The target is an acylphosphatase from Bacteroidales.

Target sequence: MKSVAITVKGRVQGVGYRFFILRHAKELGVKGFVKNLTNGDVYIEATGTPEQIDTLVKHCWSGPISSIVKEVIVEDSPNAHSSLFAIIS

Starting nanobody, numbered sequentially along the chain: EVQLVESGGGVVQPGGSLRLSCAASGFTFRYNRMYWYRQAAGIERELIATINPFSRTFYVDSVKGRFTISRDNSENTMYLQMNSLRAEDTGLYYCARSAAGPDGDLYWGQGTLVTVSS

Here is the predicted structure of the unmutated complex.
Amino acid sequence: MKSVAITVKGRVQGVGYRFFILRHAKELGVKGFVKNLTNGDVYIEATGTPEQIDTLVKHCWSGPISSIVKEVIVEDSPNAHSSLFAIIS
Amino acid sequence: EVQLVESGGGVVQPGGSLRLSCAASGFTFRYNRMYWYRQAAGIERELIATINPFSRTFYVDSVKGRFTISRDNSENTMYLQMNSLRAEDTGLYYCARSAAGPDGDLYWGQGTLVTVSS
Repeated sequence: MKSVAITVKGRVQGVGYRFFILRHAKELGVKGFVKNLTNGDVYIEATGTPEQIDTLVKHCWSGPISSIVKEVIVEDSPNAHSSLFAIIS
Repeated sequence: EVQLVESGGGVVQPGGSLRLSCAASGFTFRYNRMYWYRQAAGIERELIATINPFSRTFYVDSVKGRFTISRDNSENTMYLQMNSLRAEDTGLYYCARSAAGPDGDLYWGQGTLVTVSS
């Protein structure tokens, strides 16, 4: 199992990005959350197998059709998650 | 901690070639976009090439067709193959990675010097 913190920059709020990530994270079985940040970024914490995290990161770069993803920054996280993936505020 | 170590710089004649390497540690290299920047004397650092985790690349016009960025995720290493070098390519070459934060800051290596002179 691996835990990561992901920051997504671009036109990523108000375009269905968090719901897009939620859907894919649930399909993968990844635990954690996604939220909007006040600076316009989307922030994700995720726990899963390396393979699950690899796939989630690929989705982060894709985003939904209405989004423009300029940057995805992935860092190791000490925070392990066991709860079902959720959008939080 | 994030560490980026450039190597491969040197002195070369116009028209020559050099290959730069950037060894990365302290983070999961395969997840992150990587950058090459350069800095000539008296000028701000400028982006020259970038490569995302899936090996999709971007080059500024001044190096397009002459430079090739690549990565080996199994070796945590990024490369810059520089061909057809010109005097204006002289400078300090840095690899970089974005830091998480509102300002778009970067983690930088120490740089490797490339000198193109006749």

Nothing here was measured: all structures and effects on binding are computed predictions.

The first design makes R33->D in the binder's CDR1, where the arginine lies against target W61 and forms a salt bridge with target E71. Predicted binding after this mutation is greatly reduced, and the starting nanobody remains the parent sequence. The model finds no reliable placement for the variant. A likely reason is that aspartate puts a negative charge near target E71 while offering little surface to the tryptophan.

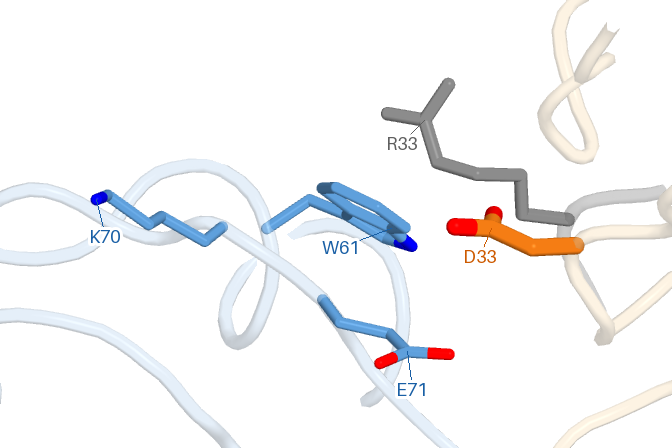
R33->D, with the old side chain in gray, the new one in orange, and target W61, K70 and E71 in blue. Dashes in these pictures mark polar contacts in a single prediction; some don't hold up in repeat predictions, and the text doesn't count them.

N32->F/R33->A changes two CDR1 neighbors: N32, which hydrogen-bonds to the backbone of target V74, and R33, with its contacts to target W61 and E71. As modeled, the pair appears to enhance binding, and it becomes the parent sequence. F32 rests on target I73 and V74, and A33 still touches target W61, though the salt bridge is gone. The backbone of binder Y31 gains a hydrogen bond to target W61, and binder D103 pairs with target K9. Binder Y31 loses contact with target K2 and I53, and binder R30 is no longer near the like charge of that lysine. Added nonpolar burial may outweigh the lost polar bonds, but neither mutation can be credited alone.

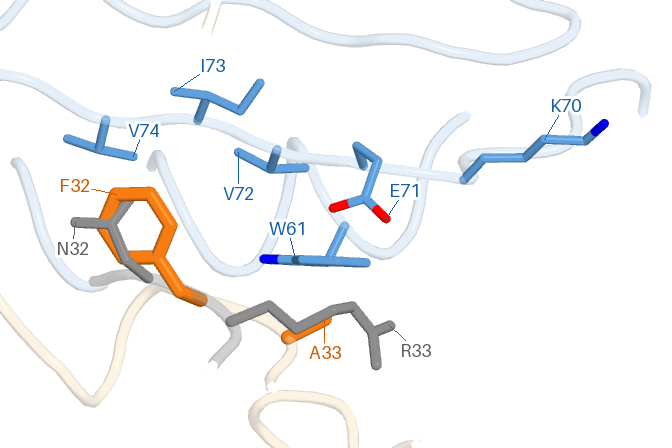
N32->F/R33->A, shown with target W61 and K70 through V74.

T28->D/G101->E adds an acid to both CDR1 and CDR3. T28 only grazes target K2, while the backbone of G101 hydrogen-bonds to target K9. Relative to the parent sequence, the predicted association is much weaker, and the pair is dropped. No dependable complex emerges. The new charges may be repelled by a target face that carries D54, E71 and E75, or CDR3 may need the flexibility of glycine.

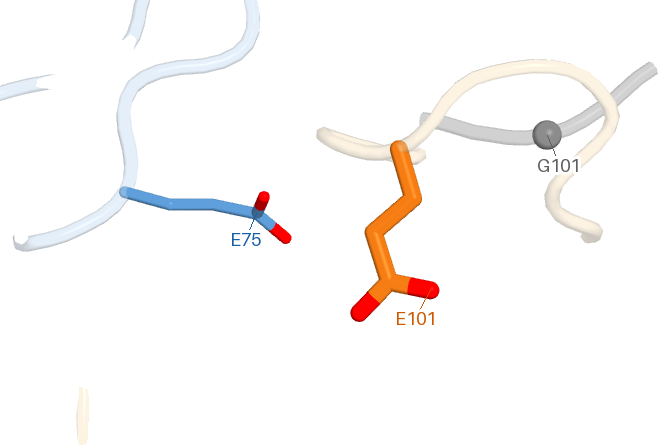
G101->E near target E75, with the variant laid onto the parent's pose.

In F32->N/S98->R, the phenylalanine covering target I73 and V74 reverts to asparagine. Arginine replaces a CDR3 serine that hydrogen-bonds to target E71 and touches both it and I73. Computed binding is sharply reduced, so the parent sequence stays. N32 regains its bond to the target V74 backbone, and R98 forms a salt bridge with target E71. Other contacts appear, including a backbone hydrogen bond from binder A100 to target E75, but binder G101 and D103 let go of target K9, and binder Y31 loses its bond to target W61. The missing ring, a CDR3 shifted by the long arginine, or both could be responsible.

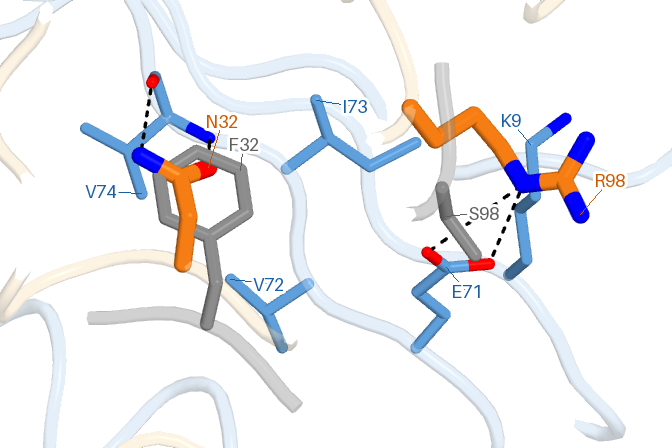
F32->N/S98->R, shown with target K9 and E71 through V74.

Y35->V replaces the tyrosine at the end of CDR1, which hydrogen-bonds to target E71. In the model this appears to impair binding severely, and tyrosine is kept. The variant has no well-defined position on the target. Valine is short and has no hydroxyl, so it presumably leaves the glutamate without an important partner.

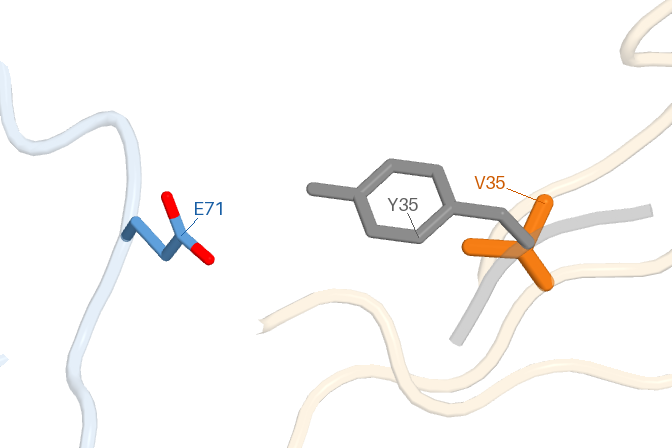
Y35->V beside target E71.

S98->P puts proline in place of the CDR3 serine that hydrogen-bonds to target E71 and lies against target E71 and I73. Compared with the parent sequence, it strengthens the predicted association and is carried forward. Proline keeps the packing against both residues but gives up the hydrogen bond, and the salt bridge from binder D103 to target K9 also disappears. Neither seems essential. Because proline restricts the backbone, it may hold the loop in a shape that fits the target strand.

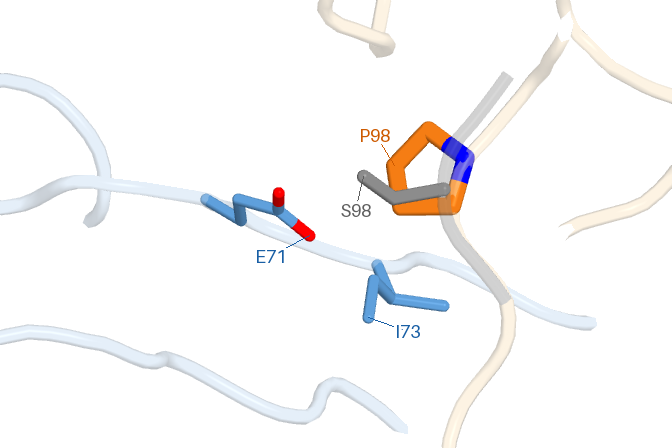
S98->P beside target E71 and I73.

L106->F lies farther along CDR3, where the leucine makes no consistent contact with the target. Predicted binding is improved, and the mutation joins the parent sequence. The phenylalanine does not engage the target either, so the contacts do not explain the gain. An indirect effect on how the loop is supported is one possibility.

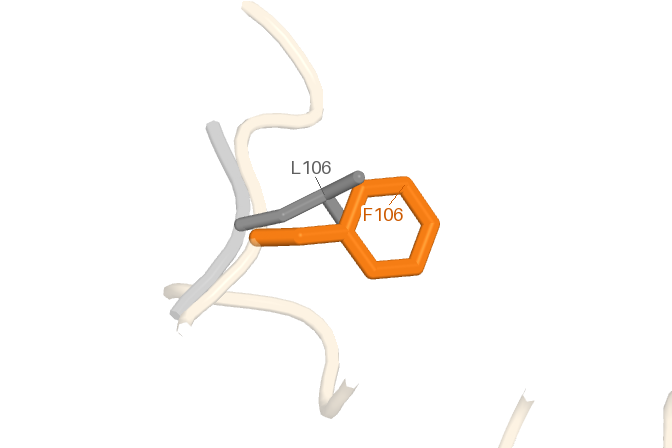
L106->F, with no target residue close enough to be drawn.

F54->R exchanges a CDR2 ring that sits against target K58 and W61 for a long, positive side chain. The modeled effect is a large loss of binding, and the design is set aside. Arginine makes a hydrogen bond to target S62 but loses both packing contacts. An exposed polar bond is probably poor compensation for covering this part of the target helix, and the nearby lysine may disfavor another positive charge.

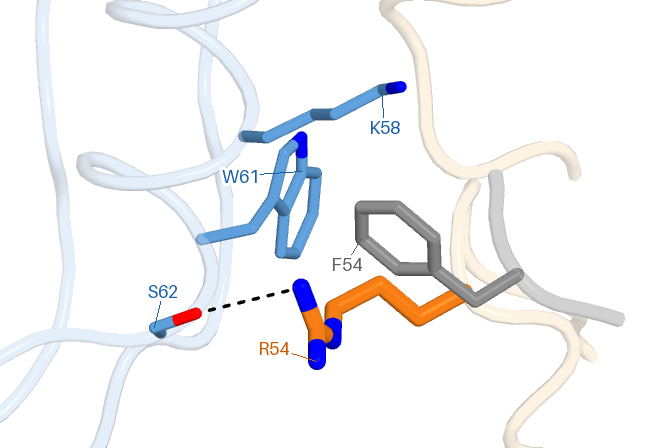
F54->R, shown with target K58, W61 and S62.

R30->S shortens the CDR1 residue that forms a salt bridge with target D54. Relative to the parent sequence, the predicted association is about the same, and arginine is retained. Serine has no lasting contact with the target. The salt bridge therefore seems to add little, as is common for charge pairs that water can reach.

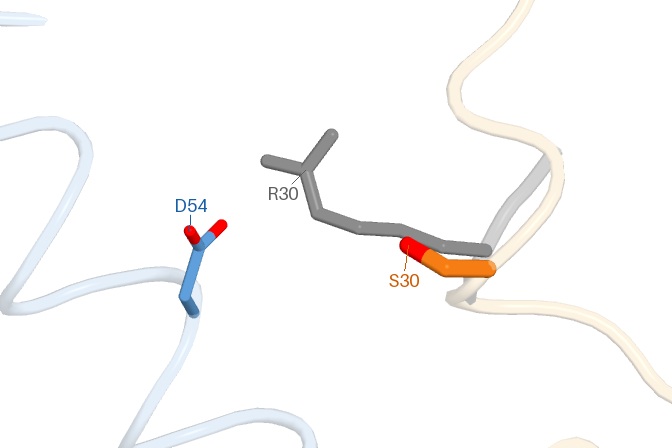
R30->S beside target D54.

Y31->F/P102->A alters CDR1 and CDR3 together. Y31 hydrogen-bonds to target D54, nestles against target D54, V57 and V74, and bonds through its own backbone to target W61. P102 only brushes target K9 and N39. Binding is predicted to be greatly reduced, and neither mutation is kept. F31 preserves the packing and the backbone bond but cannot hydrogen-bond to the aspartate. A102 makes no steady contact, and binder D103 again pairs with target K9. The missing hydroxyl is a plausible cause, although this design cannot separate it from the loss of the proline.

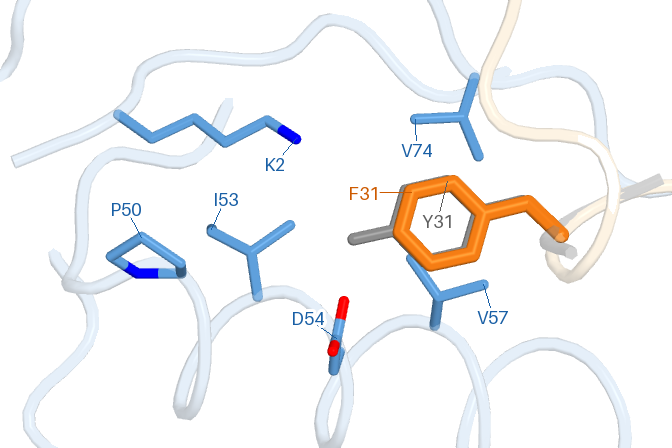
Y31->F among target K2, P50, I53, D54, V57 and V74.

Y31->L/A100->V makes two aliphatic substitutions: one for the tyrosine that engages target D54, V57, W61 and V74, the other for a CDR3 alanine at the fringe of target T7 and I73. As modeled, the pair appears to impair binding heavily, leaving the parent sequence in place. The binder cannot be positioned with confidence. Leucine lacks both the flat ring and the hydroxyl, and the branched valine might also crowd its loop.

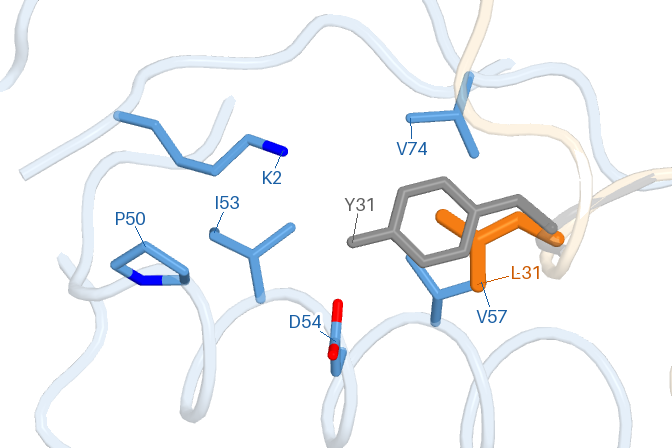
Y31->L laid onto the parent's pose, with target K2, P50, I53, D54, V57 and V74.

Y35->Q/G101->Y replaces the CDR1 tyrosine that touches and hydrogen-bonds to target E71, along with the CDR3 glycine whose backbone bonds to target K9. Against the parent sequence, the computed association is far weaker, and the design is discarded. There is no trustworthy complex to inspect. Glutamine can donate a hydrogen bond but may lack tyrosine's reach, and a large ring may not fit where glycine approaches the target.

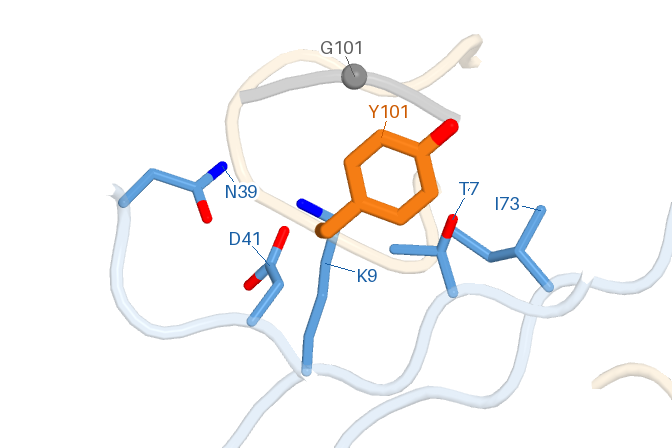
G101->Y laid onto the parent's pose, with target T7, K9, N39, D41 and I73.

R30->T/R97->P substitutes two arginines, the first paired with target D54 from CDR1 and the second with target E75 from the base of CDR3. Predicted binding falls steeply, so both arginines stay. The model settles on no clear binding arrangement. Since serine is tolerated at binder position 30, suspicion falls mainly on R97->P, which removes a charge partner and could distort the backbone leading into the loop. That mutation is not tested alone, however.

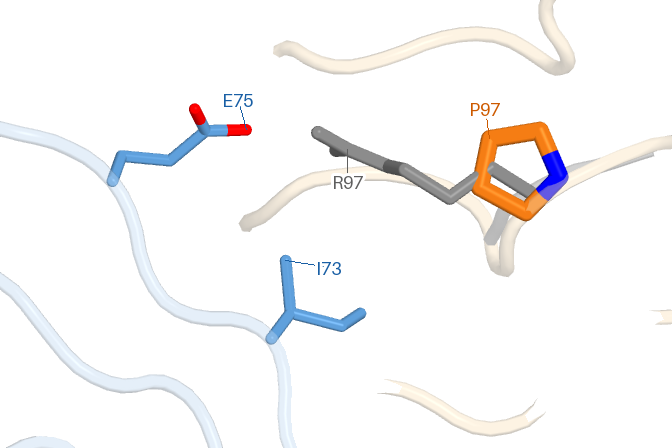
R97->P laid onto the parent's pose, near target I73 and E75.

A33->W puts the largest side chain at the CDR1 position where alanine meets target W61. In the model it appears to damage binding badly, and alanine is kept. No convincing placement is found, probably because a second tryptophan has too little room there. The flexible arginine of the starting nanobody does fit at this position, so rigid bulk may matter more than length.

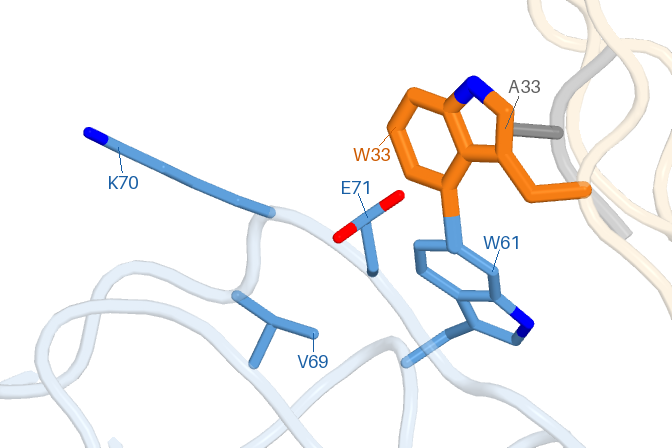
A33->W, shown with target W61, V69, K70 and E71.

Y31->R/F32->L replaces adjacent aromatic residues in CDR1. The tyrosine contacts target D54, V57, W61 and V74, and the phenylalanine covers target I73 and V74. Relative to the parent sequence, the pair greatly weakens the predicted association and is not adopted. The modeled complex is too uncertain to assign contacts. Arginine could in principle pair with the aspartate, but it likely suits the neighboring valines poorly, and leucine may cover less of the strand than a ring does.

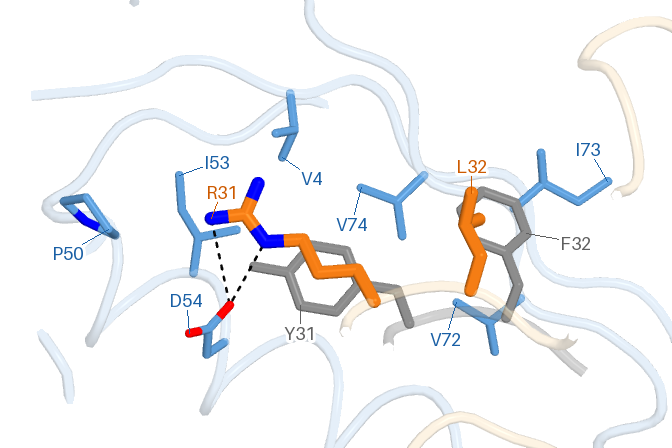
Y31->R/F32->L among target V4, P50, I53, D54, V72, I73 and V74.

R30->N/Y31->S installs small polar residues at both CDR1 positions that engage target D54, one through a salt bridge and the other through a hydrogen bond and packing. Expected binding is much reduced, and the parent sequence stands. The variant has no reliable orientation on the target. Given the neutral result of R30->S, the likelier cause is the serine at binder position 31, which is too short to stand in for tyrosine against target V57 and V74.

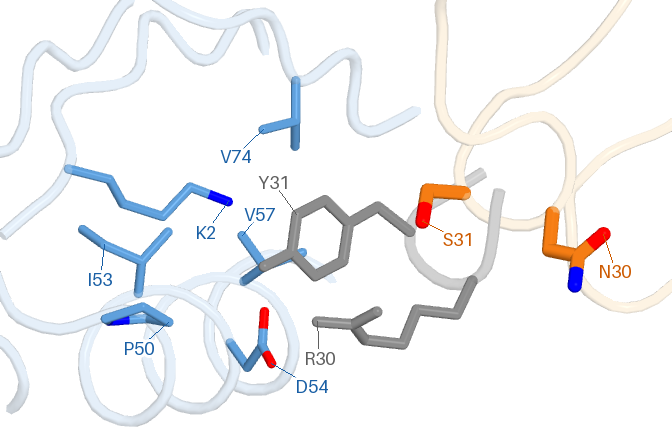
R30->N/Y31->S among target K2, P50, I53, D54, V57 and V74.

Y31->F, on its own, removes the hydroxyl that bonds to target D54 and keeps the ring that lies against target V57 and V74. As modeled, it appears to impair binding severely, and tyrosine stays. Unlike Y31->F/P102->A, this variant cannot be placed with confidence. Losing the hydroxyl is thus enough for a large predicted penalty, which suggests that its hydrogen bond helps anchor CDR1.

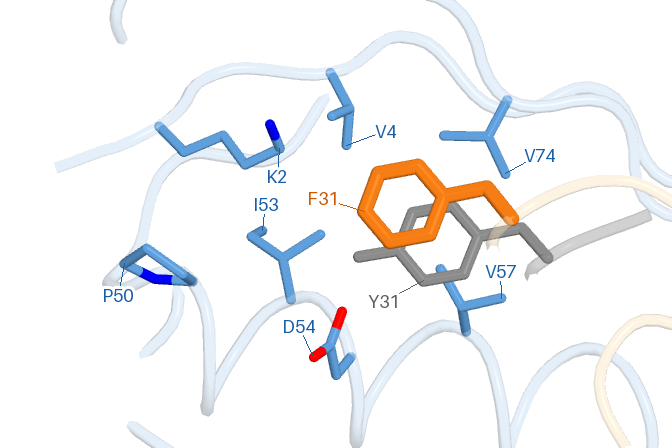
Y31->F among target K2, V4, P50, I53, D54, V57 and V74.

F54->V puts a smaller nonpolar residue in place of the CDR2 ring that rests on target K58 and W61. Compared with the parent sequence, it weakens the predicted association and is not kept. Valine still touches target W61 but no longer reaches K58. Elsewhere, binder Y31 gains a hydrogen bond to target K2, and binder G101 loses its bond to target K9. The penalty is milder than with arginine, perhaps because some nonpolar contact survives.

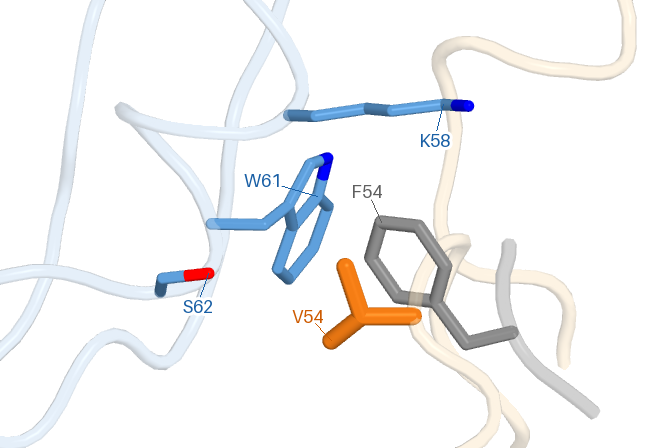
F54->V, shown with target K58, W61 and S62.

The best design overall carries N32->F/R33->A/S98->P/L106->F. It is predicted to bind far better than the starting nanobody, and its interface is modeled with confidence.

Final sequence: EVQLVESGGGVVQPGGSLRLSCAASGFTFRYFAMYWYRQAAGIERELIATINPFSRTFYVDSVKGRFTISRDNSENTMYLQMNSLRAEDTGLYYCARPAAGPDGDFYWGQGTLVTVSS

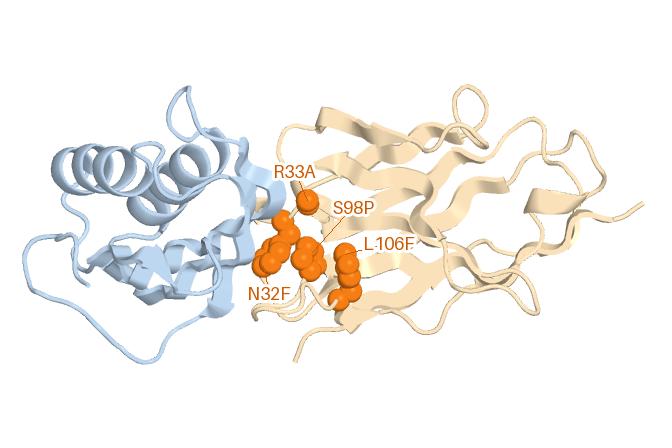
The whole final complex, with the target in pale blue, the binder in pale orange, and the side chains that differ from the start as orange spheres.

The predictions favor a binder that covers the nonpolar surface formed by target V57, W61, I73 and V74 while hydrogen-bonding to the acids around it. The clearest requirement is tyrosine at binder position 31, with its hydroxyl on target D54. Tyrosine is also favored at position 35, facing target E71, and phenylalanine at position 54, which joins binder P53 against target W61. Binder F32 and A33 are favored as a pair, a ring over the target strand beside a small residue against the tryptophan.

In CDR3, the predictions favor proline at 98 and, for reasons the contacts do not show, phenylalanine at 106. Binder R97 and G101, which engage target E75 and K9 respectively, are worth keeping, though the evidence comes only from paired mutations. Position 30 can give up its salt bridge for serine at little predicted cost. The changes to avoid in the binder are an acid or a bulky ring at 33, the loss of either interface tyrosine, and the exchange of aromatic packing for a smaller side chain or a new polar contact.